The target was N-acetylglucosaminyldiphosphoundecaprenol N-acetyl-beta-D-mannosaminyltransferase from Bacillales.

Target sequence: MKNERIAIMDIPFINLTRKEFLENHLYPRLMDNEKTFVVTANPEIVMRTREDEEYKKIVQSADFVVPDGAGIVLASKYIKQPIKERVAGFDIMLDLLEFAEKKGLSCYFLGAKEEVNKKAVEEAVKKFPNVKIAGRHHGYFDAGDTRIAEQVAKTNPDLVFVALGFPRQEKWIKENMHRFEKGLFMGVGGSFDVLSGVVKRAPEFWIRLNLEWFYRLLKQPFRWKRILKAFEFIIRIVLKK

Starting minibinder, 66 residues: MSKYTKEQAKQILSLFTKYIYAQFPKKTADKINRFLQKKKKEEGLSDEELIDEYKKFAKRFFEKNQ

In silico complex, binder last:
């Protein structure tokens, strides 16, 4: 089948539904112990690859780049090479945890603050009581400290979720995959914060307080930085720059 | 001095609007859209000027919370 990958600013996105991606690619690779590098990319990540050539090469080297943002899908439609489905990294993480529970695979949780990491693992076990936790470690360690990567590798995990934020999480994976005998490695950004309940997905929260919708936008400054970057991305896509 | 063709400006605004509706609940996205459309009407903004207003809107919230 031609054109399973859609290039947006030189980043080769998969063009698969979430189900197709999991069933035809990720689940078989896990069962075959084929090391796999997955990048979940939104406009913010794509724009960073334009500023950092080393990071661009790392993202391009991934086995799969997943369209993890509405902006990616909108851009694909604009260039008339439509990606059929947005595939959220958080949703894939939950699907992989469910699969791991069913198949007896083990999961390692690397990143975030200690309390967030601990709660994320507790919530994962609550949702999937029989999932095997290979281990967990917070993300506050020095760059170049290989002891953490060595400790993670010793647990021989099937799944390694890396919540160090971009570009650090993709760089860490690329630098350290060689230490592992197997594993699927995925940067998950803020997914541990969501899973732990520290960050709420609460759209209805904005609806109840008519005068406070404005103030609640003010409480999410990093969200607005992301939106501004997405606006810049959209402009570049339309101008073909 | 125009940064965009008339067609490019329309396409950019259409995508900005679709992106906002993808990021927020419908009621919140409606309020954002109404605010920007009201500003366009009251200040007589061109499509190109409205693009700048979207960017200023996002930047204002970012800077205010820094």
């Amino acid at each position: 089948m031609k054109n399973e990958r859609i290039a947006i600013m030189d980043i080769p996105f998969i063009n698969l539904t979430r189900k197709e991606f999991l069933e035809n690619h990720l689940y078989p690779r896990l069962m075959d112990n084929e090391k796999t590098f997955v990048v979940t990319a939104n406009p913010e990540i794509v724009m960073r690859t334009r500023e950092d050539e080393e990071y661009k090469k790392i993202v391009q080297s991934a086995d799969f780049v997943v369209p993890d943002g509405a902006g990616i899908v909108l851009a694909s439609k604009y260039i008339k090479q439509p990606i059929k489905e947005r595939v959220a990294g958080f949703d894939i993480m939950l699907d992989l945890l469910e699969f791991a529970e069913k198949k007896g695979l083990s999961c390692y949780f690397l990143g975030a603050k200690e309390e967030v990491n601990k709660k994320a693992v507790e919530e994962a076990v609550k949702k999937f009581p029989n999932v095997k936790i290979a281990g967990r470690h917070h993300g506050y360690f020095d760059a170049g400290d290989t002891r953490i990567a060595e400790q993670v590798a010793k647990t021989n995990p099937d799944l390694v979720f890396v919540a160090l934020g971009f570009p650090r999480q993709e760089k860490w994976i690329k630098e350290n995959m060689h230490r592992f005998e197997k594993g699927l490695f995925m940067g998950v950004g803020g997914s541990f914060d969501v899973l732990s309940g520290v960050v709420k997905r609460a759209p209805e929260f904005w609806i109840r307080l008519n005068l406070e919708w404005f103030y609640r936008l003010l409480k999410q400054p990093f969200r607005w930085k992301r939106i501004l970057k997405a606006f810049e991305f959209i402009i570049r896509i339309v101008l073909k720059k | 001095m125009s940064k965009y063709t008339k067609e490019q400006a329309k396409q950019i605004l259409s995508l900005f609007t679709k992106y906002i509706y993808a990021q927020f609940p419908k009621k919140t996205a409606d309020k954002i859209n109404r605010f920007l459309q009201k500003k366009k009407k009251e200040e007589g903004l061109s499509d190109e000027e409205l693009i700048d207003e979207y960017k200023k809107f996002a930047k204002r919230f970012f800077e205010k919370n820094q």

All structures, and every gain, loss or lack of change reported here, were computed rather than measured.

Trial 1. Adding F61Q to the starting binder, the first baseline, was predicted to make binding no different. In binder helix 3, Phe61 had rested against the target's Phe214, Leu217, Leu218 and Trp224, whereas Gln61 reached only Trp224. Binder Asn65 also lost its hydrogen bond to the backbone of target Leu218, and binder Tyr19 and Lys55 came away from target Phe231 and Leu228, respectively. These losses did not explain the neutral result, and the swap was set aside.

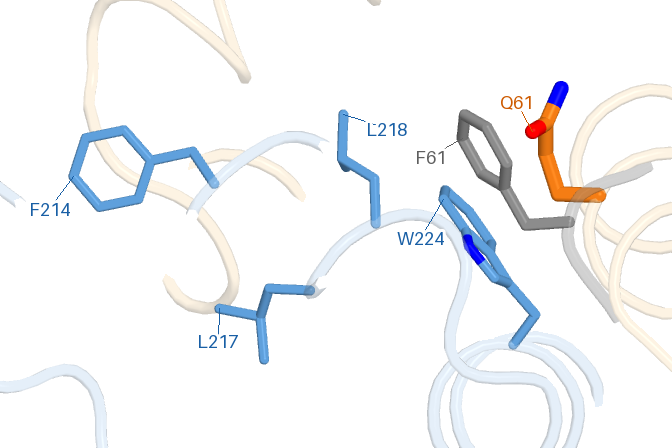
F61Q beside target Phe214, Leu217, Leu218 and Trp224, with the old side chain gray, the new one orange and the target's residues blue. In every panel, a dashed line is a polar contact in that particular model; the description keeps to bonds found in a majority of the models.

Trial 2. With K18R and Y19R in place, predicted binding was far weaker than for the baseline. In binder helix 1, Lys18 had touched target Leu74, and Tyr19 had sat among target Gly71, Leu74, Ile227, Ala230, Phe231 and Ile234. The variant could not be placed reliably on the target. Putting a charge into the nonpolar surroundings of Tyr19 seemed the likelier cause, though the swaps were not tested separately.

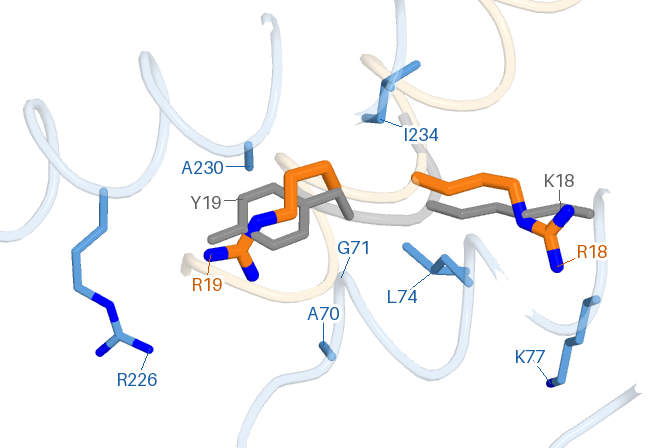
Y19R and K18R with target Ala70, Gly71, Leu74, Lys77, Arg226, Ala230 and Ile234.

Trial 3. Y19L and F24L, when placed in the baseline, left modelled binding about where it was. Binder Leu19 kept target Leu74, Ala230, Phe231 and Ile234, trading Gly71 and Ile227 for Ala70. In the binder loop after helix 1, Leu24 held target Trp224 and Ile227 but lost Leu217 and Arg223. Binder Gln23 and Ile32 newly met target Ile227 and Trp224, respectively, which may have compensated for the smaller side chains. Neither swap was kept.

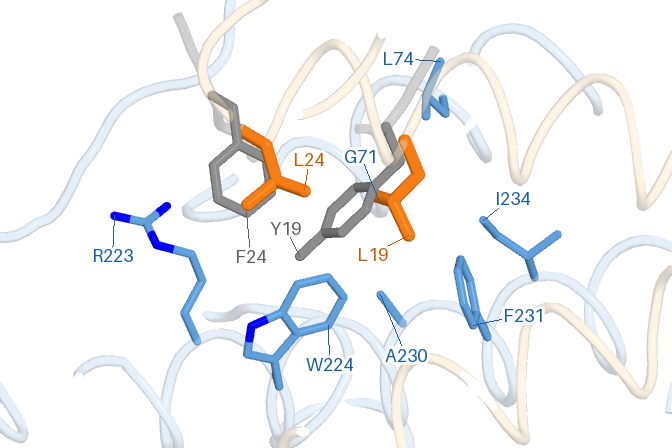
Y19L and F24L with target Gly71, Leu74, Arg223, Trp224, Ala230, Phe231 and Ile234.

Trial 4. Against the same baseline, F16M with K18E kept computed affinity roughly level. In binder helix 1, Met16 covered target Phe231, Ile234 and Ile235 as Phe16 had. Binder Glu18 still lay against target Leu74, suggesting that this contact needed no positive charge. Binder Phe62 replaced Lys55 on target Leu228, and binder Tyr19 lost target Phe231. The baseline stayed unchanged.

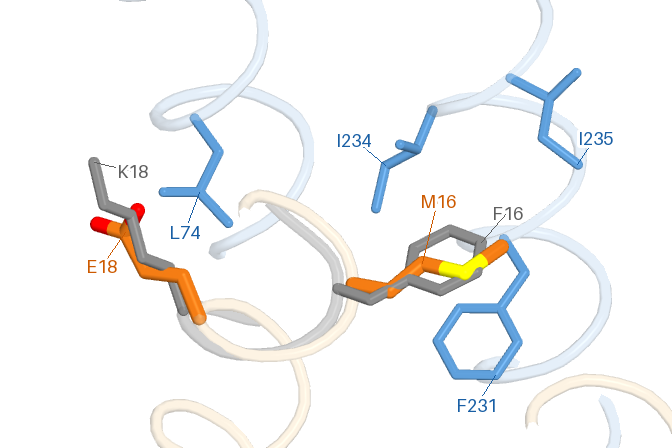
F16M and K18E near target Leu74, Phe231, Ile234 and Ile235.

Trial 5. In the variant carrying Y4L and Q8L, the predicted hold on the target was far weaker than in the baseline. Tyr4, in the binder's opening loop, had lain on target Ile235 and Leu239, and Gln8 of helix 1 on target Val238 and Leu239. No trustworthy bound arrangement emerged. Leucine would ordinarily suit such nonpolar partners, so the old contacts did not account for the drop.

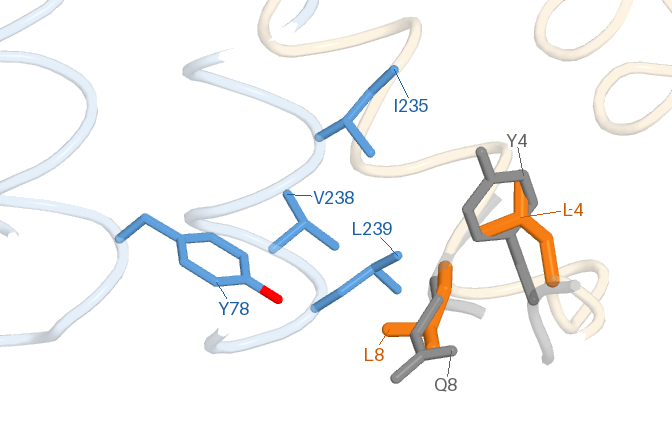
Q8L and Y4L alongside target Tyr78, Ile235, Val238 and Leu239.

Trial 6. With I32F and K55L, computed binding came out about equal to the baseline. Position 32 in binder helix 2 stayed peripheral, grazing target Trp213 and Trp224 before and only Trp224 after. In binder helix 3, Leu55 settled on target Phe231 and Ile235, whereas Lys55 had met Leu228. This looked like an exchange of contacts with little net benefit, and the pair was dropped.

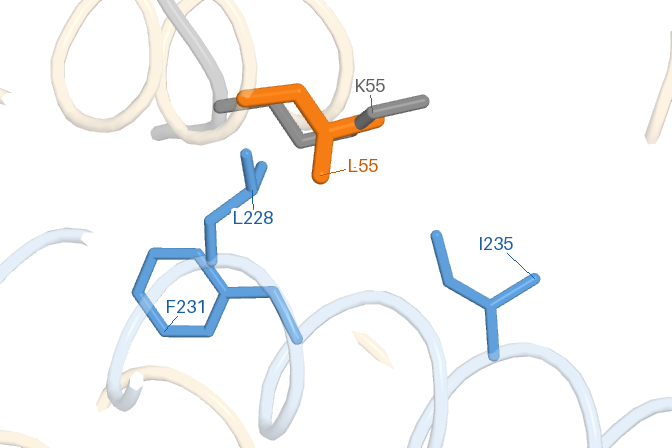
K55L with target Leu228, Phe231 and Ile235.

Trial 7. Adding Y4I alone was expected to make binding far weaker. Binder Tyr4 had covered target Ile235 and Leu239, and with isoleucine the binder's position became uncertain. Both variants with an aliphatic residue here had now fared badly, suggesting that the tyrosine's ring, reach or hydroxyl supplied something that hydrophobicity alone did not.

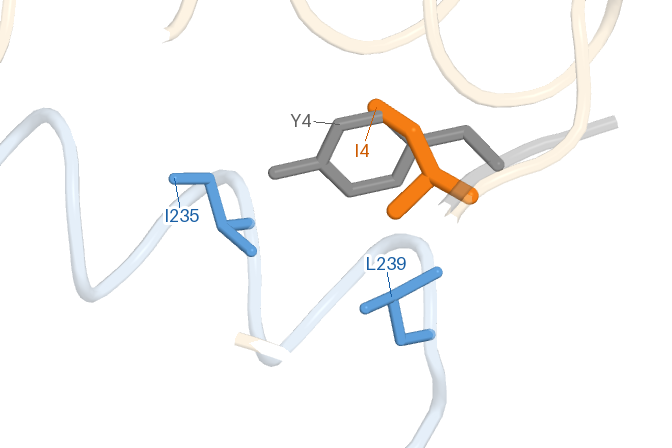
Y4I next to target Ile235 and Leu239.

Trial 8. With I12Q in place, modelled binding was far weaker than for the baseline. Ile12 in binder helix 1 had nestled against target Ile235 and Val238, and the variant gave no dependable complex to inspect. Glutamine's amide would find no hydrogen-bonding partner in those side chains, so the cost of shielding it from water was a plausible explanation.

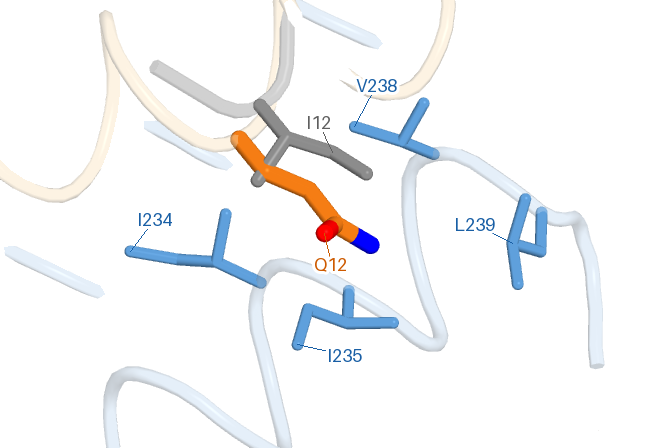
I12Q, with the variant laid onto the earlier design's pose, beside target Ile234, Ile235, Val238 and Leu239.

Trial 9. Q11Y, when placed in the baseline, shifted predicted binding unfavorably. Gln11 in binder helix 1 had hydrogen-bonded to target Tyr78 and touched both that residue and Val238. The variant's placement was too doubtful to assign new contacts, but a rigid aromatic ring may have been too bulky for this spot. The starting design remained the baseline.

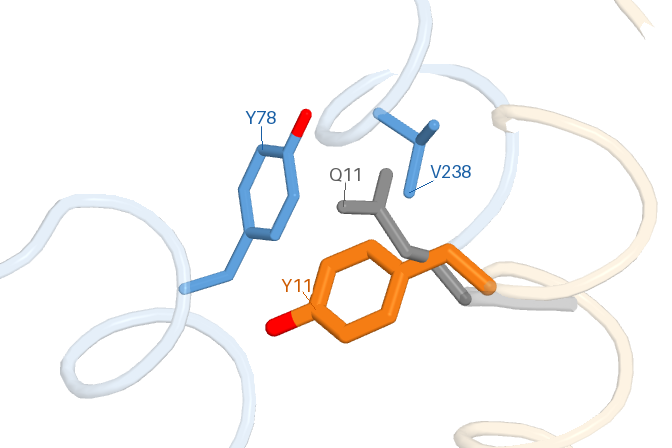
Q11Y with target Tyr78 and Val238.

Trial 10. Relative to that baseline, Q23V with K40R kept predicted affinity about the same. At the end of binder helix 1, Val23 preserved the backbone hydrogen bond with target Arg223, which evidently did not need the glutamine side chain. Position 40 in binder helix 2 made no lasting target contact as either residue, and binder Lys55 slipped off target Leu228. The pair was not adopted.

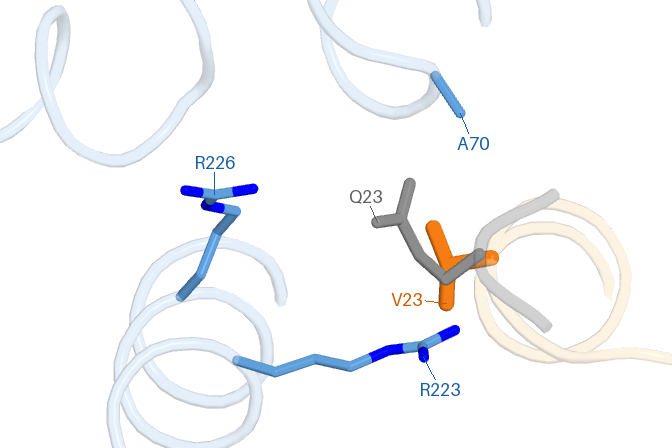
Q23V near target Ala70, Arg223 and Arg226.

Trial 11. In the variant carrying F24L and I51T, the computed association with the target was far weaker than in the baseline. Binder Phe24 had contacted target Leu217, Arg223, Trp224 and Ile227, while Ile51 in binder helix 3 only brushed target Ile235. The new complex could not be modelled with confidence. Because F24L had been tolerated alongside Y19L, suspicion fell on I51T or the combination, perhaps through poorer packing within the binder.

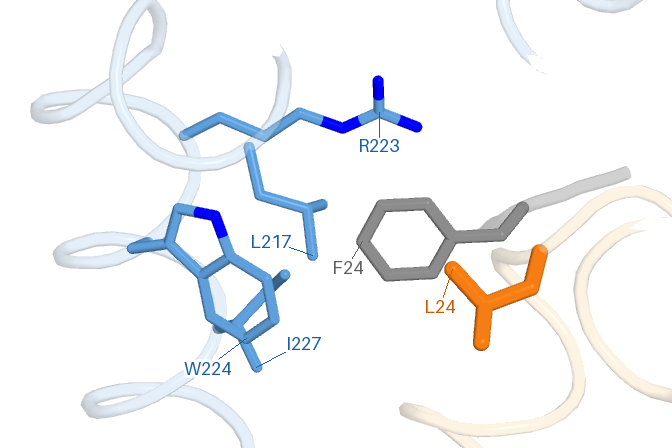
F24L, with the variant laid onto the earlier design's pose, among target Leu217, Arg223, Trp224 and Ile227.

Trial 12. With Q11S and Q23V, predicted binding came out stronger than for the baseline. Binder Ser11 gave up the hydrogen bond to target Tyr78 but still touched Tyr78 and Val238, and binder Val23 retained the backbone bond with target Arg223. Q23V had been neutral alongside K40R, hinting that the small serine fitted better than glutamine or tyrosine, although no variant isolated it. Both swaps entered the baseline.

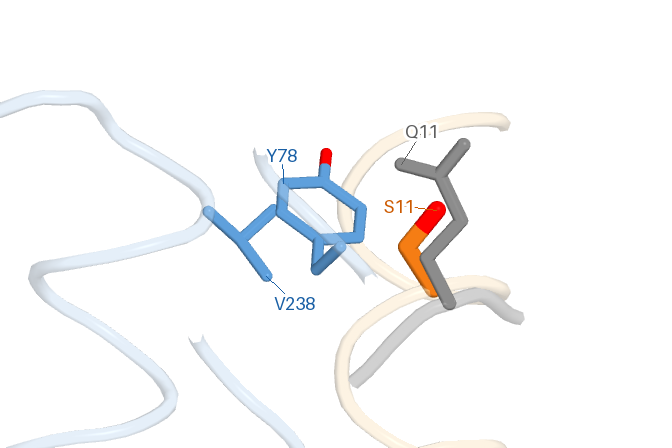
Q11S with target Tyr78 and Val238.

Trial 13. Adding K55V and F61Q to this new baseline was predicted to make binding tighter. In binder helix 3, Lys55 had leaned on target Leu228, whereas Val55 only skimmed Leu228 and Phe231. Binder Gln61 again kept target Trp224 while losing Phe214, Leu217 and Leu218, and binder Lys31 left target Trp213. The thinner contacts did not explain the gain. Since F61Q alone had been neutral in the starting design, K55V, the pairing or the changed background could have been responsible. Both swaps were carried forward.

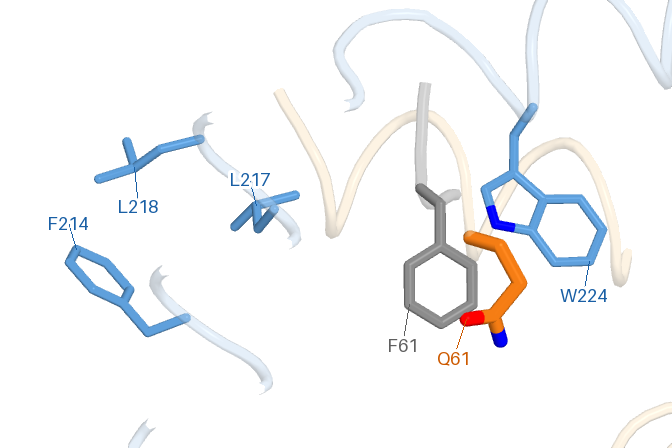
F61Q with target Phe214, Leu217, Leu218 and Trp224.

Trial 14. With L15Y in place, computed binding was weaker than for the baseline. Tyr15 in binder helix 1 met the same target residues as leucine had, namely Leu74, Tyr78 and Ile234, while binder Phe62 lost target Trp224. The larger ring may have fitted less comfortably and nudged the binder enough to disturb helix 3. Leu15 was retained.

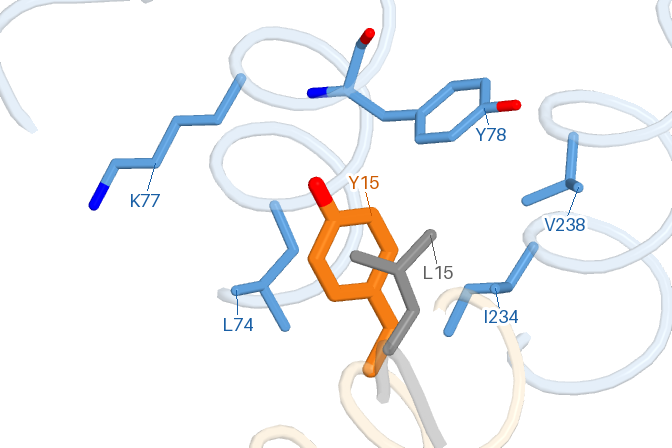
L15Y among target Leu74, Lys77, Tyr78, Ile234 and Val238.

Trial 15. N65Y, when placed in the baseline, left predicted binding essentially unchanged. Near the end of binder helix 3, Asn65 had by then made only glancing contact with target Leu217 and Trp224, and Tyr65 lay against target Pro221. Aromatic rings often pair well with proline, but so close to a potentially mobile chain end the contact may have been worth little. The swap was left out.

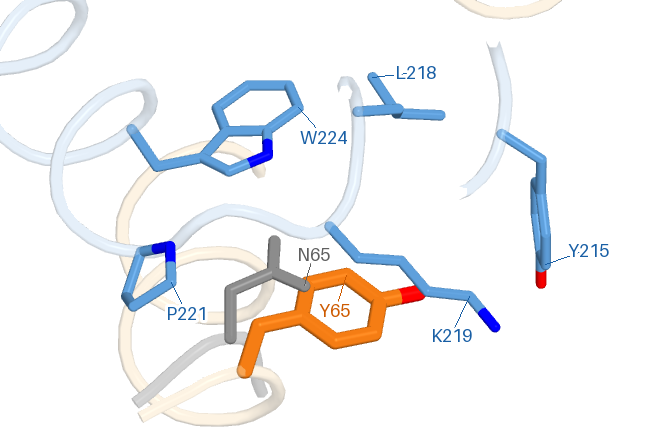
N65Y, with the old binder laid onto the new pose, near target Tyr215, Leu218, Lys219, Pro221 and Trp224.

Trial 16. Compared with the baseline, F16M raised predicted affinity for the target. Binder Met16 touched the same target residues as Phe16, namely Phe231, Ile234 and Ile235, so its flexible chain may simply have conformed better to that nonpolar patch. The swap had been neutral in trial 4, where K18E or the earlier background could have masked a benefit. Here it was tested alone, and it joined the baseline.

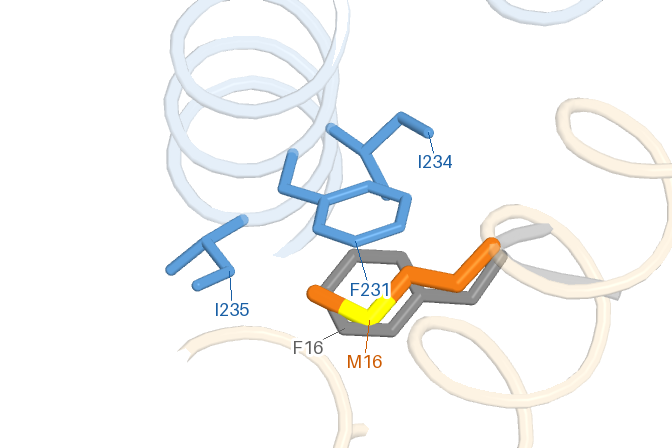
F16M against target Phe231, Ile234 and Ile235.

Trial 17. In the A58M variant, modelled binding was about as strong as in the baseline. Ala58 in binder helix 3 had faced target Trp224, Leu228 and Phe231, and methionine extended to Ile227 as well. Binder Tyr19 gained target Phe231, but binder Phe57 and Phe62 lost target Trp224 and Leu228, respectively. The added bulk seemed to win contact at its neighbors' expense, and Ala58 stayed.

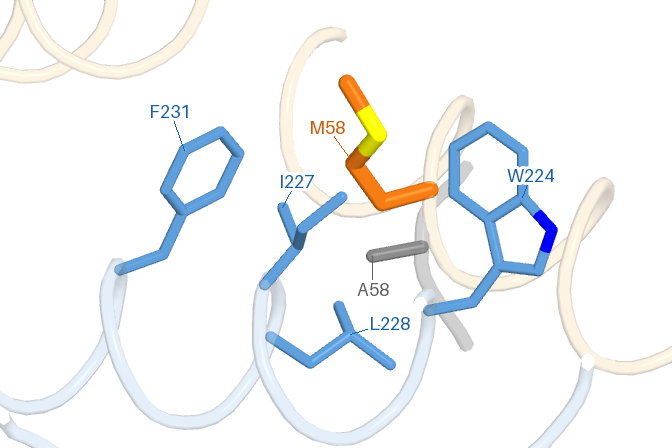
A58M with target Trp224, Ile227, Leu228 and Phe231.

The best design overall came from trial 16. It carried Q11S, F16M, Q23V, K55V and F61Q, had a confidently modelled interface and was predicted to bind far better than the starting binder.

Final sequence: MSKYTKEQAKSILSLMTKYIYAVFPKKTADKINRFLQKKKKEEGLSDEELIDEYVKFAKRQFEKNQ

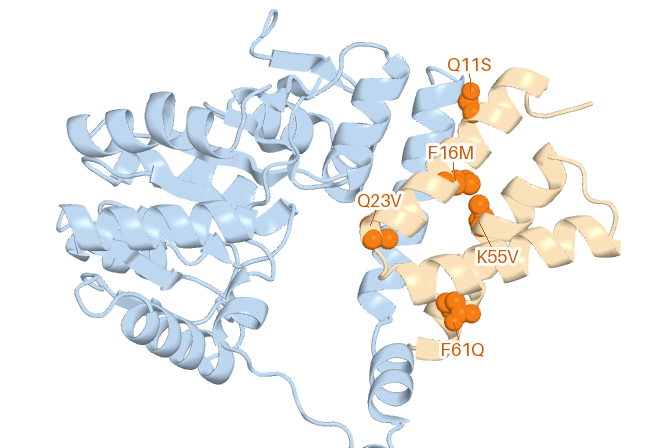
The whole final complex, with the target pale blue, the binder pale orange and the side chains that differ from the start as orange spheres.

Taken together, the predictions favored a largely nonpolar binder face laid across the target's helices. At one end, binder Tyr4, Gln8 and Ile12 covered the patch formed by target Ile235, Val238 and Leu239. In the middle, binder Ser11, Leu15, Met16 and Tyr19 spanned target Leu74, Tyr78, Phe231 and Ile234. At the other end, binder Phe24, Phe57, Ala58, Gln61 and Phe62 gathered around target Trp224, with Ala58 and Phe62 also reaching Leu228.

The favored binder side chains were tyrosine at 4, nonpolar isoleucine at 12, leucine at 15, flexible methionine at 16 and an uncharged, hydrophobic residue at 19. A small serine at 11 was favored together with Val23, as was Val55 together with Gln61. The predictions argued against aliphatic replacements for Tyr4, a polar amide at 12 and tyrosine at 11 or 15. Arginine at 19 and threonine at 51 also looked risky, though each was seen only in a pair. Larger side chains at 32, 58 and 65 brought no computed benefit, and the predictions generally favored a comfortable fit at existing contacts over added bulk.